The target was an anti-anti-sigma regulatory factor (an antagonist of an anti-sigma factor) from Treponema, or possibly one domain of it. The binder was a 67-residue helical minibinder.

Target sequence: MKEIAFGELGLAAKKEKKSNIIKWTETAGIESAGKLKVELQKAIDENPLVFIDLSELEDIDLTGIQLILAAKKEADAQKKKILLKSGIPPAILEYVGACGVSFEDLIDKTESKSEESKNA

Starting binder: NNSNKRSFERVDPQLGGLDGYLERLIREGKITPAEKREILRKVFEGVFDGEIESEEDAIRFVERLIS

The site was largely helical. It included a nonpolar stretch formed by target Leu62, Ile65, Leu67, Leu69 and Ala70, with polar Gln66 in its midst, along with charged Lys37, Lys73 and Glu74 and a segment from Tyr95 to Val101. The starting binder met this surface with an N-terminal loop and its first two helices. All structures here came from modelling, and every effect on binding was computed from them rather than measured. Each mutant was compared with the baseline, meaning the best design up to that point.

The first mutant changed lysine 36 to arginine and phenylalanine 44 to tyrosine, both in the binder's second helix. Lys36 had only grazed target Ala98, while Phe44 lay against target Ile65, Gln66, Leu69 and Val101. The pair was predicted to destabilize the complex severely. No reliable bound arrangement emerged. Burying a hydroxyl in a mostly nonpolar patch may have been costly, but the two substitutions were not tested separately.

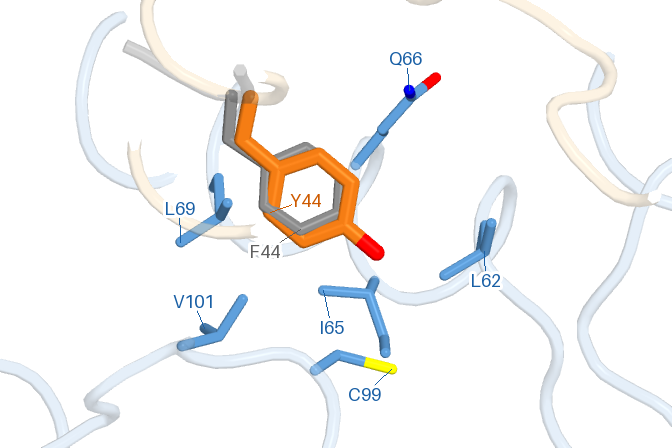
Phenylalanine 44 to tyrosine, with the old side chain gray, the new one orange, and target residues including Ile65, Gln66, Leu69 and Val101 blue. Here and below, any dashes link polar atoms that lie close in one sampled model; the description keeps to bonds found in a majority of the models.

In the first helix, aspartate 19 to leucine replaced a side chain that hydrogen-bonded to target Tyr95. This mutant came out far behind in the prediction and could not be placed confidently on the target. Leucine is similar in shape to aspartate but cannot accept a hydrogen bond from a tyrosine hydroxyl, which suggested that the polar link mattered.

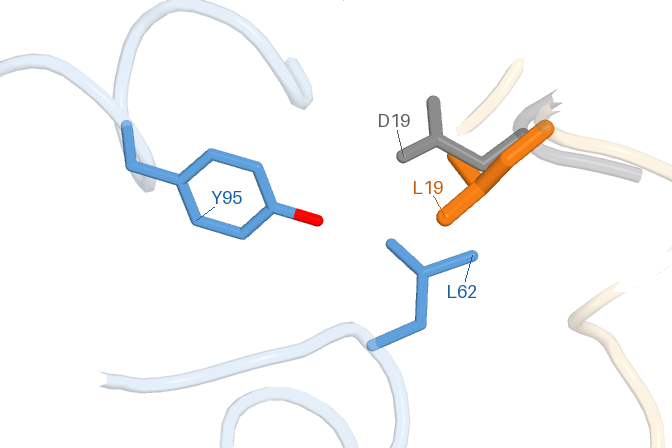
Aspartate 19 to leucine, overlaid on the earlier pose, beside target Leu62 and Tyr95.

Glycine 16 to alanine added a methyl group at a first-helix position with no consistent target contact. The substitution was predicted to stabilize the complex and entered the baseline. Ala16 brushed target Ile30, Asp61, Leu62 and Thr63. Alanine favors a helix more than glycine does, so it may have steadied the backbone while filling a little space at the interface.

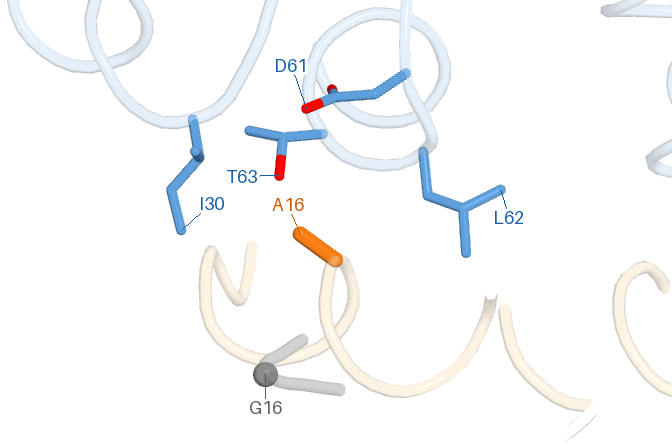
Glycine 16 to alanine, with the old binder overlaid on the new pose, near target Ile30, Asp61, Leu62 and Thr63.

Next came leucine 40 to methionine, where the second helix rested on target Leu62 and Cys99. The prediction put this mutant far behind, with no dependable binding geometry. Both side chains are hydrophobic, so the patch probably depended on the compact, branched shape of leucine, which the longer and more flexible methionine lacks.

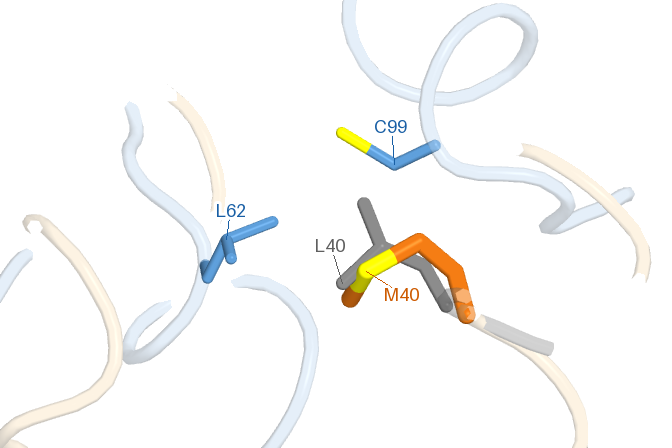
Leucine 40 to methionine beside target Leu62 and Cys99.

Phenylalanine 8 to asparagine altered a loop residue nestled among target Lys37, Leu40, Gln41, Ile44, Leu67, Ala70, Ala71 and Glu74, with a backbone hydrogen bond to that lysine. A large destabilization was predicted, and the binder's placement became uncertain. The ring likely anchored the loop in a pocket that a small polar amide could not fill.

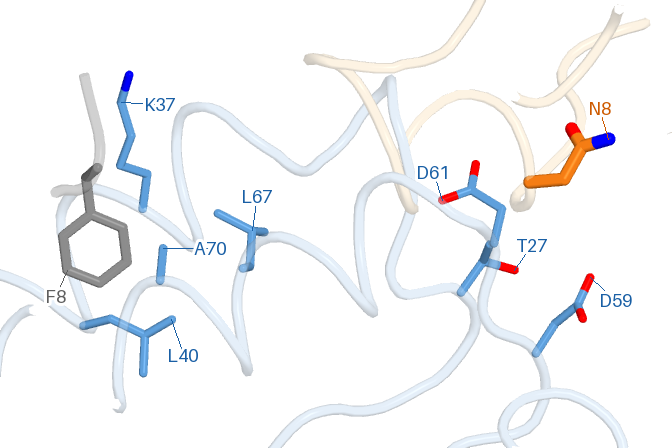
Phenylalanine 8 to asparagine, overlaid on the earlier pose, with target residues including Lys37, Leu40, Leu67 and Ala70.

In the second helix, phenylalanine 48 to tyrosine added a hydroxyl to a ring lying against target Leu69, Ala70 and Lys73. The mutant came out behind in the prediction. Tyr48 kept target Ala70 and Lys73 but lost Leu69. Elsewhere, binder Phe8 lost target Leu67, while binder Leu18 and Phe44 gained target Leu62. Accommodating the hydroxyl may have shifted the ring off its nonpolar seat.

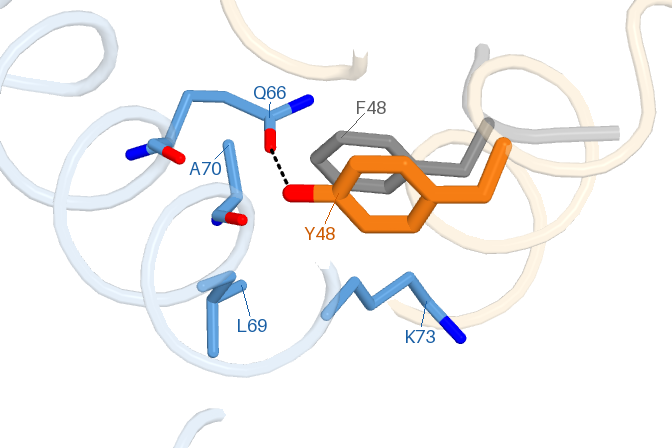
Phenylalanine 48 to tyrosine near target Gln66, Leu69, Ala70 and Lys73.

Aspartate 12 to asparagine removed a negative charge from a loop residue in faint contact with target Gln66. It was predicted to stabilize the complex greatly and joined Ala16 in the baseline. Asn12 made a backbone hydrogen bond with target Gln66, and binder Phe48 also settled against that glutamine, although binder Arg41 lost its hydrogen bond and packing with target Gly100. A neutral amide is easier to strip of water than a carboxylate, which perhaps let the loop sit closer.

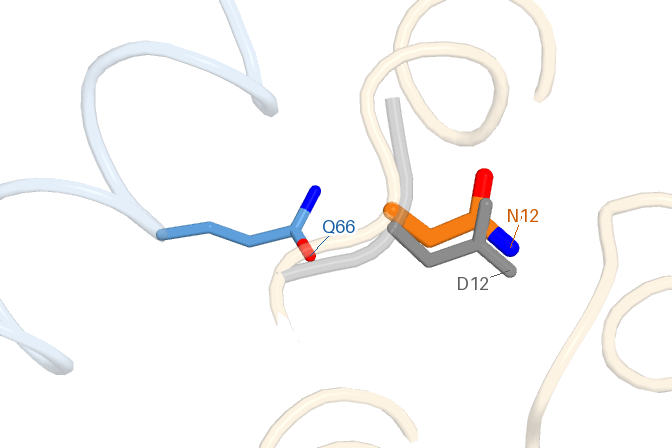
Aspartate 12 to asparagine beside target Gln66.

Valine 47 to serine changed a second-helix residue that just reached target Gln66. This was predicted to destabilize the complex. Ser47 kept the light contact, but neighboring Phe48 lost its hold on target Gln66, even as binder Arg41 regained its hydrogen bond to the target Gly100 backbone. Valine may have helped mainly by supporting the adjacent ring.

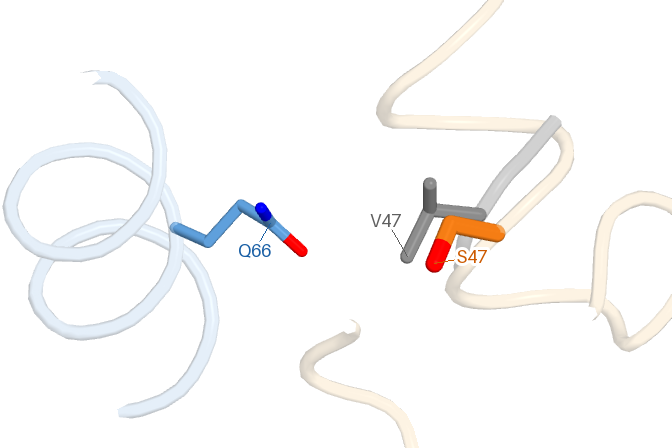
Valine 47 to serine beside target Gln66.

Back in the loop, serine 7 to valine enlarged a residue that sat against target Ala70. The mutant fell behind in the prediction. Val7 touched target Lys73 as well as Ala70, and binder Arg41 recovered its contacts with target Gly100. These added contacts did not explain the loss.

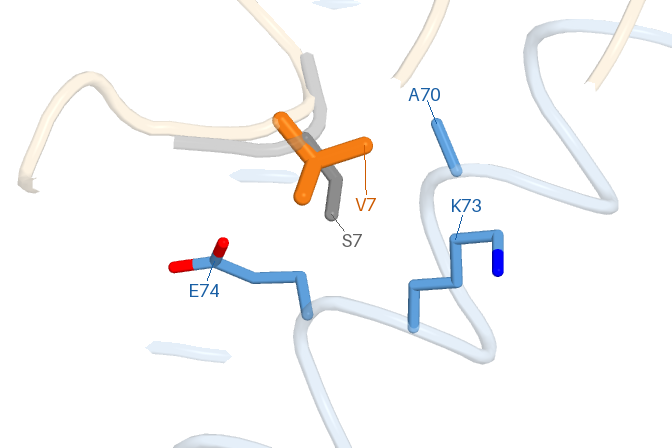
Serine 7 to valine near target Ala70, Lys73 and Glu74.

Serine 7 to proline started from the same contact with target Ala70. This mutant came out ahead in the prediction, and proline was carried forward. Pro7 lay against target Ala70, Lys73 and Glu74. Reaching the glutamate, which neither serine nor valine had done, may have helped, as may a backbone shape suited to the bound loop.

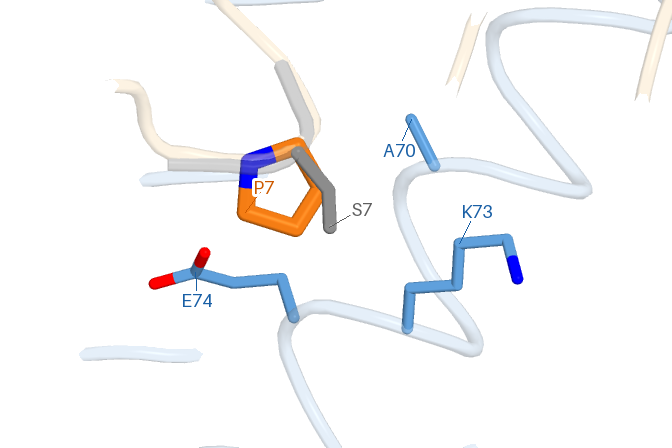
Serine 7 to proline near target Ala70, Lys73 and Glu74.

Arginine 37 to glutamine shortened and neutralized a second-helix side chain that leaned on target Ala98 and Gly100. The prediction was essentially unchanged, and arginine stayed. Gln37 touched the same residues, suggesting that this contact did not need a positive charge.

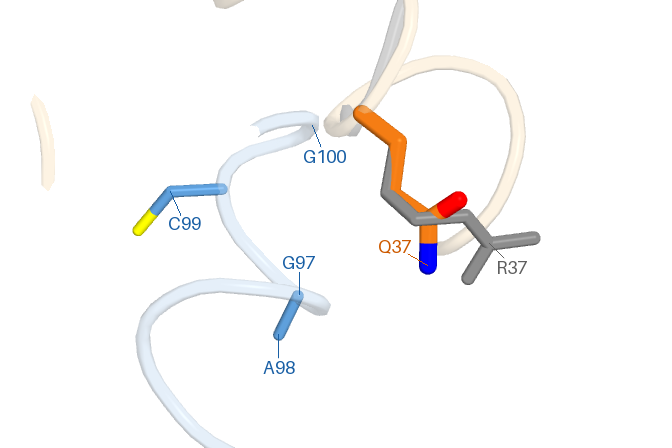
Arginine 37 to glutamine alongside target Gly97, Ala98, Cys99 and Gly100.

A double mutant combined leucine 15 to aspartate with phenylalanine 48 to proline. Leu15, in the first helix, had skimmed target Leu62 and Gln66, while Phe48 covered target Gln66, Leu69, Ala70 and Lys73. Together the substitutions were predicted to destabilize the complex strongly, and no trustworthy pose remained. A charge near nonpolar surface, the missing aromatic ring and a proline within a helix were all plausible causes that could not be separated.

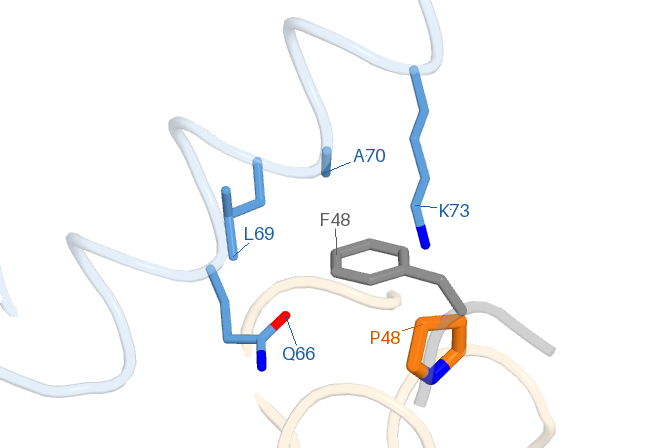
Phenylalanine 48 to proline near target Gln66, Leu69, Ala70 and Lys73.

Phenylalanine 8 to tryptophan enlarged the ring in the pocket lined by target Leu40, Ile44, Leu67 and their neighbors. The prediction placed it behind the baseline. Trp8 contacted the same target residues, so the contacts offered no explanation. Taken with the asparagine result, this hinted at a pocket sized for phenylalanine.

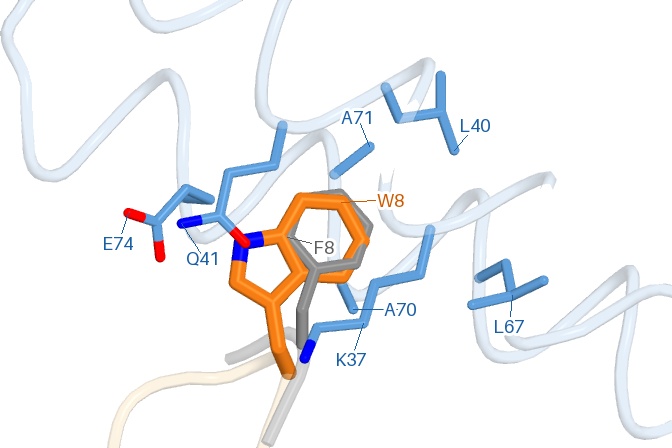
Phenylalanine 8 to tryptophan among target residues including Lys37, Leu40, Leu67 and Ala71.

Proline 13 to threonine was paired with leucine 40 to tryptophan. Pro13, in the first helix, had touched target Ile30 and made a backbone hydrogen bond with target Thr63, while binder Leu40 met target Leu62 and Cys99. The mutant came out far behind in the prediction. Both new residues kept their packing partners, but the bond to target Thr63 disappeared, and binder Asp19 lost target Leu62 and Tyr95, including its hydrogen bond. Either substitution could have displaced the first helix.

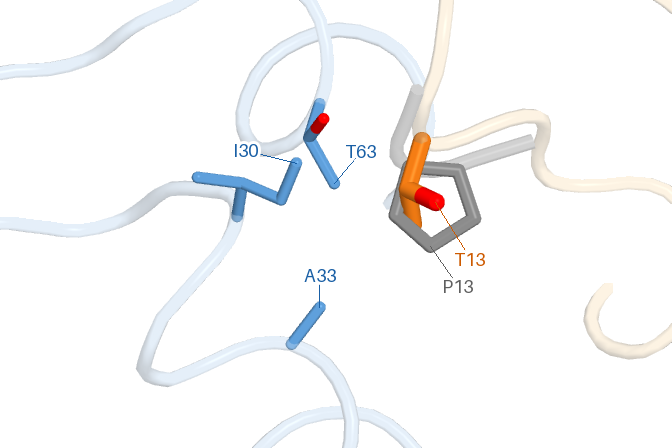
Proline 13 to threonine near target Ile30, Ala33 and Thr63.

Glutamate 9 to lysine reversed the charge of a loop residue with no persistent target contact. It was predicted to destabilize the complex substantially. Lys9 came just within reach of target Lys37, so repulsion between like charges may have replaced a favorable attraction that had acted at a distance.

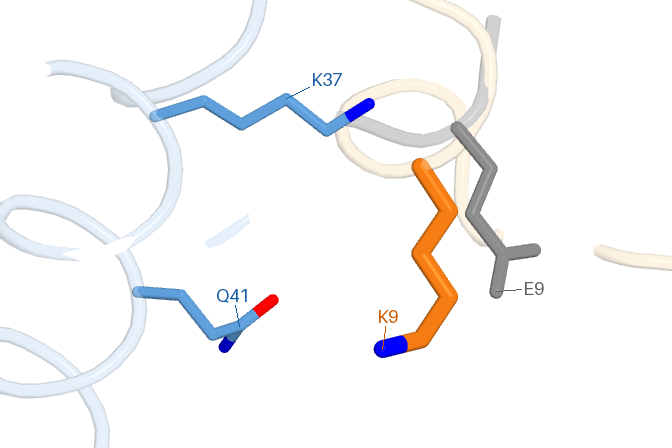
Glutamate 9 to lysine near target Lys37 and Gln41.

Asparagine 4 to proline, in the loop, was tested with aspartate 57 to glutamine, in the third helix. Neither original residue touched the target consistently. The mutant came out about level in the prediction and was not kept. The new residues also stayed off the interface, a likely reason for the lack of effect.

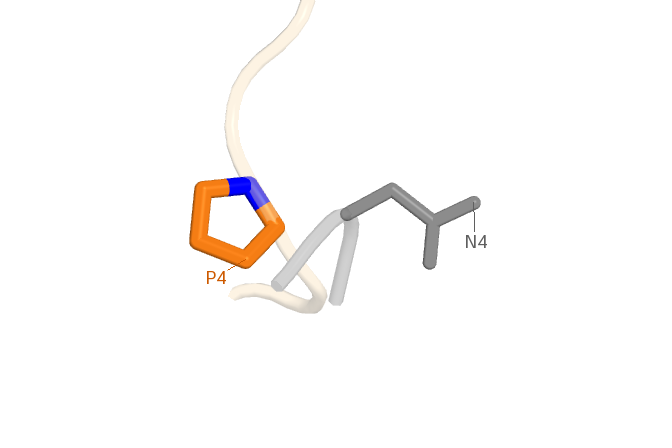
Asparagine 4 to proline, with no target residue close enough to be drawn.

Another pair changed glycine 17 to histidine in the first helix and glutamate 55 to leucine in the third, again at positions without lasting target contacts. The combination was predicted to stabilize the complex, and both entered the baseline. His17 lightly touched target Ile30, while Leu55 stayed clear. Binder Pro13 moved from target Ile30 to Ala33, and binder Phe44 gained target Leu62. Packing was lost between binder Asp19 and target Tyr95, and between binder Arg37 and target Gly100. Replacing a helical glycine or removing a charge may have helped, but neither substitution could be credited alone.

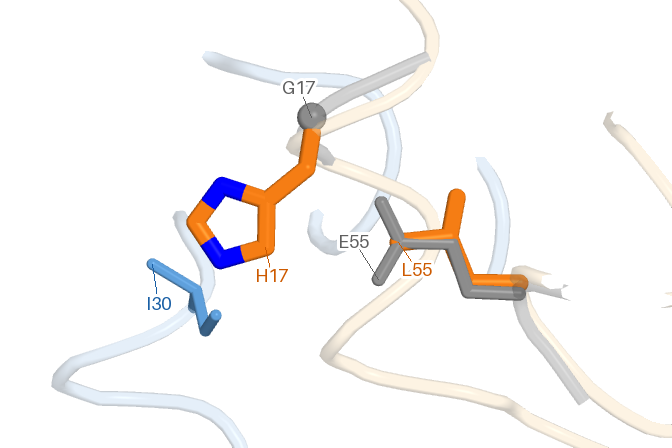
Glycine 17 to histidine and glutamate 55 to leucine, shown with target Ile30.

Proline 7 to tyrosine placed an aromatic ring where the loop met target Ala70, Lys73 and Glu74. The prediction hardly moved, so proline remained. Tyr7 lay against target Ala70 and Lys73 and made a backbone hydrogen bond with Glu74. Binder Ala16 and Arg37 gained target Asp61 and Gly100, respectively, while binder Phe44 lost target Leu62. These exchanges appeared to balance.

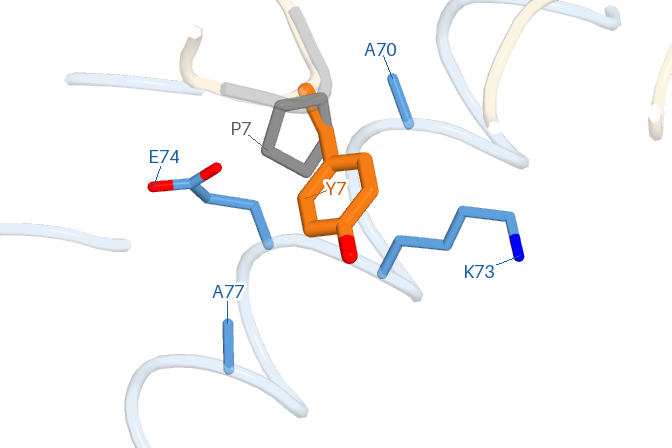
Proline 7 to tyrosine near target Ala70, Lys73, Glu74 and Ala77.

Proline 7 to tryptophan put a still larger ring at the position touching target Ala70, Lys73 and Glu74. It came out neither ahead nor behind in the prediction, and the baseline stood. Trp7 kept those contacts and added a backbone hydrogen bond with target Glu74. Binder Glu9 formed a salt bridge with target Lys37, and binder His17 pressed against target Ile30, without net benefit. Proline's rigidity therefore seemed dispensable, since what the better residues at this position shared was contact with target Glu74.

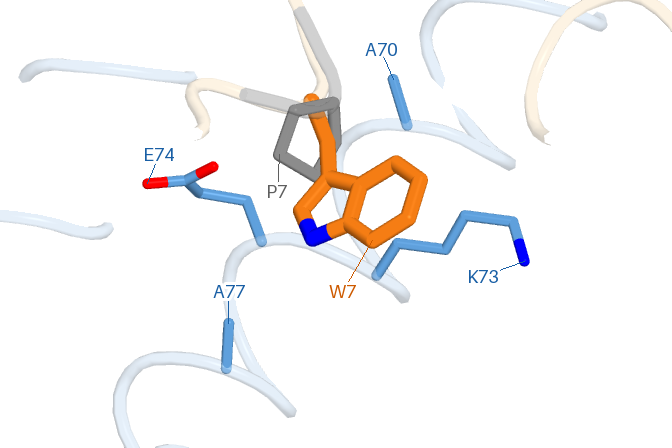
Proline 7 to tryptophan near target Ala70, Lys73, Glu74 and Ala77.

The best design overall carried serine 7 to proline, aspartate 12 to asparagine, glycine 16 to alanine, glycine 17 to histidine and glutamate 55 to leucine. It came out far ahead of the start in the prediction, with a confidently modelled interface.

Final binder: NNSNKRPFERVNPQLAHLDGYLERLIREGKITPAEKREILRKVFEGVFDGEIESLEDAIRFVERLIS

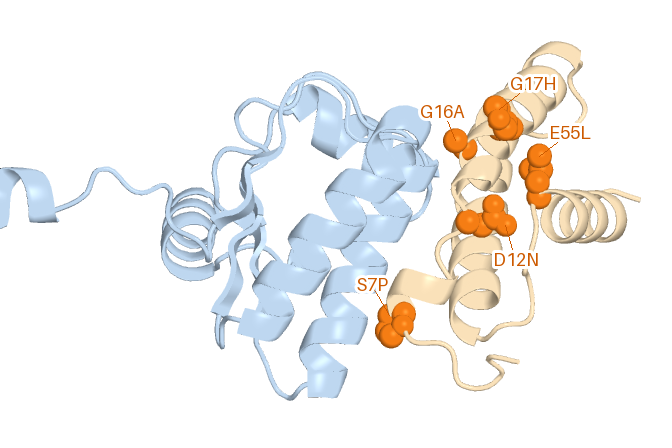
The final complex, with the target pale blue, the binder pale orange and the side chains that differ from the start as orange spheres.

The predictions favored a binder with closely fitted hydrophobic anchors: Phe8 in the pocket around target Leu40, Ile44 and Leu67; binder Leu40 against target Leu62 and Cys99; and binder Phe44 and Phe48 along the target helix bearing Gln66 and Leu69. Around these they favored Asp19 as a hydrogen-bond partner for target Tyr95, neutral Asn12 beside target Gln66, alanine over glycine at binder position 16 and valine over serine at 47. Binder Pro13 supplied a backbone hydrogen bond to target Thr63, and binder Arg6 a salt bridge to target Glu74, though neither was tested alone. Position 7 accepted proline, tyrosine or tryptophan, position 37 accepted arginine or glutamine, and His17 and Leu55 were favored as a pair.

The predictions argued against asparagine or tryptophan at binder position 8, methionine at 40, tyrosine at 48, leucine at 19, valine at 7, and a positive charge at 9 near target Lys37. Even conservative changes to the anchors were disfavored, and additional contacts did not by themselves mean stronger predicted binding.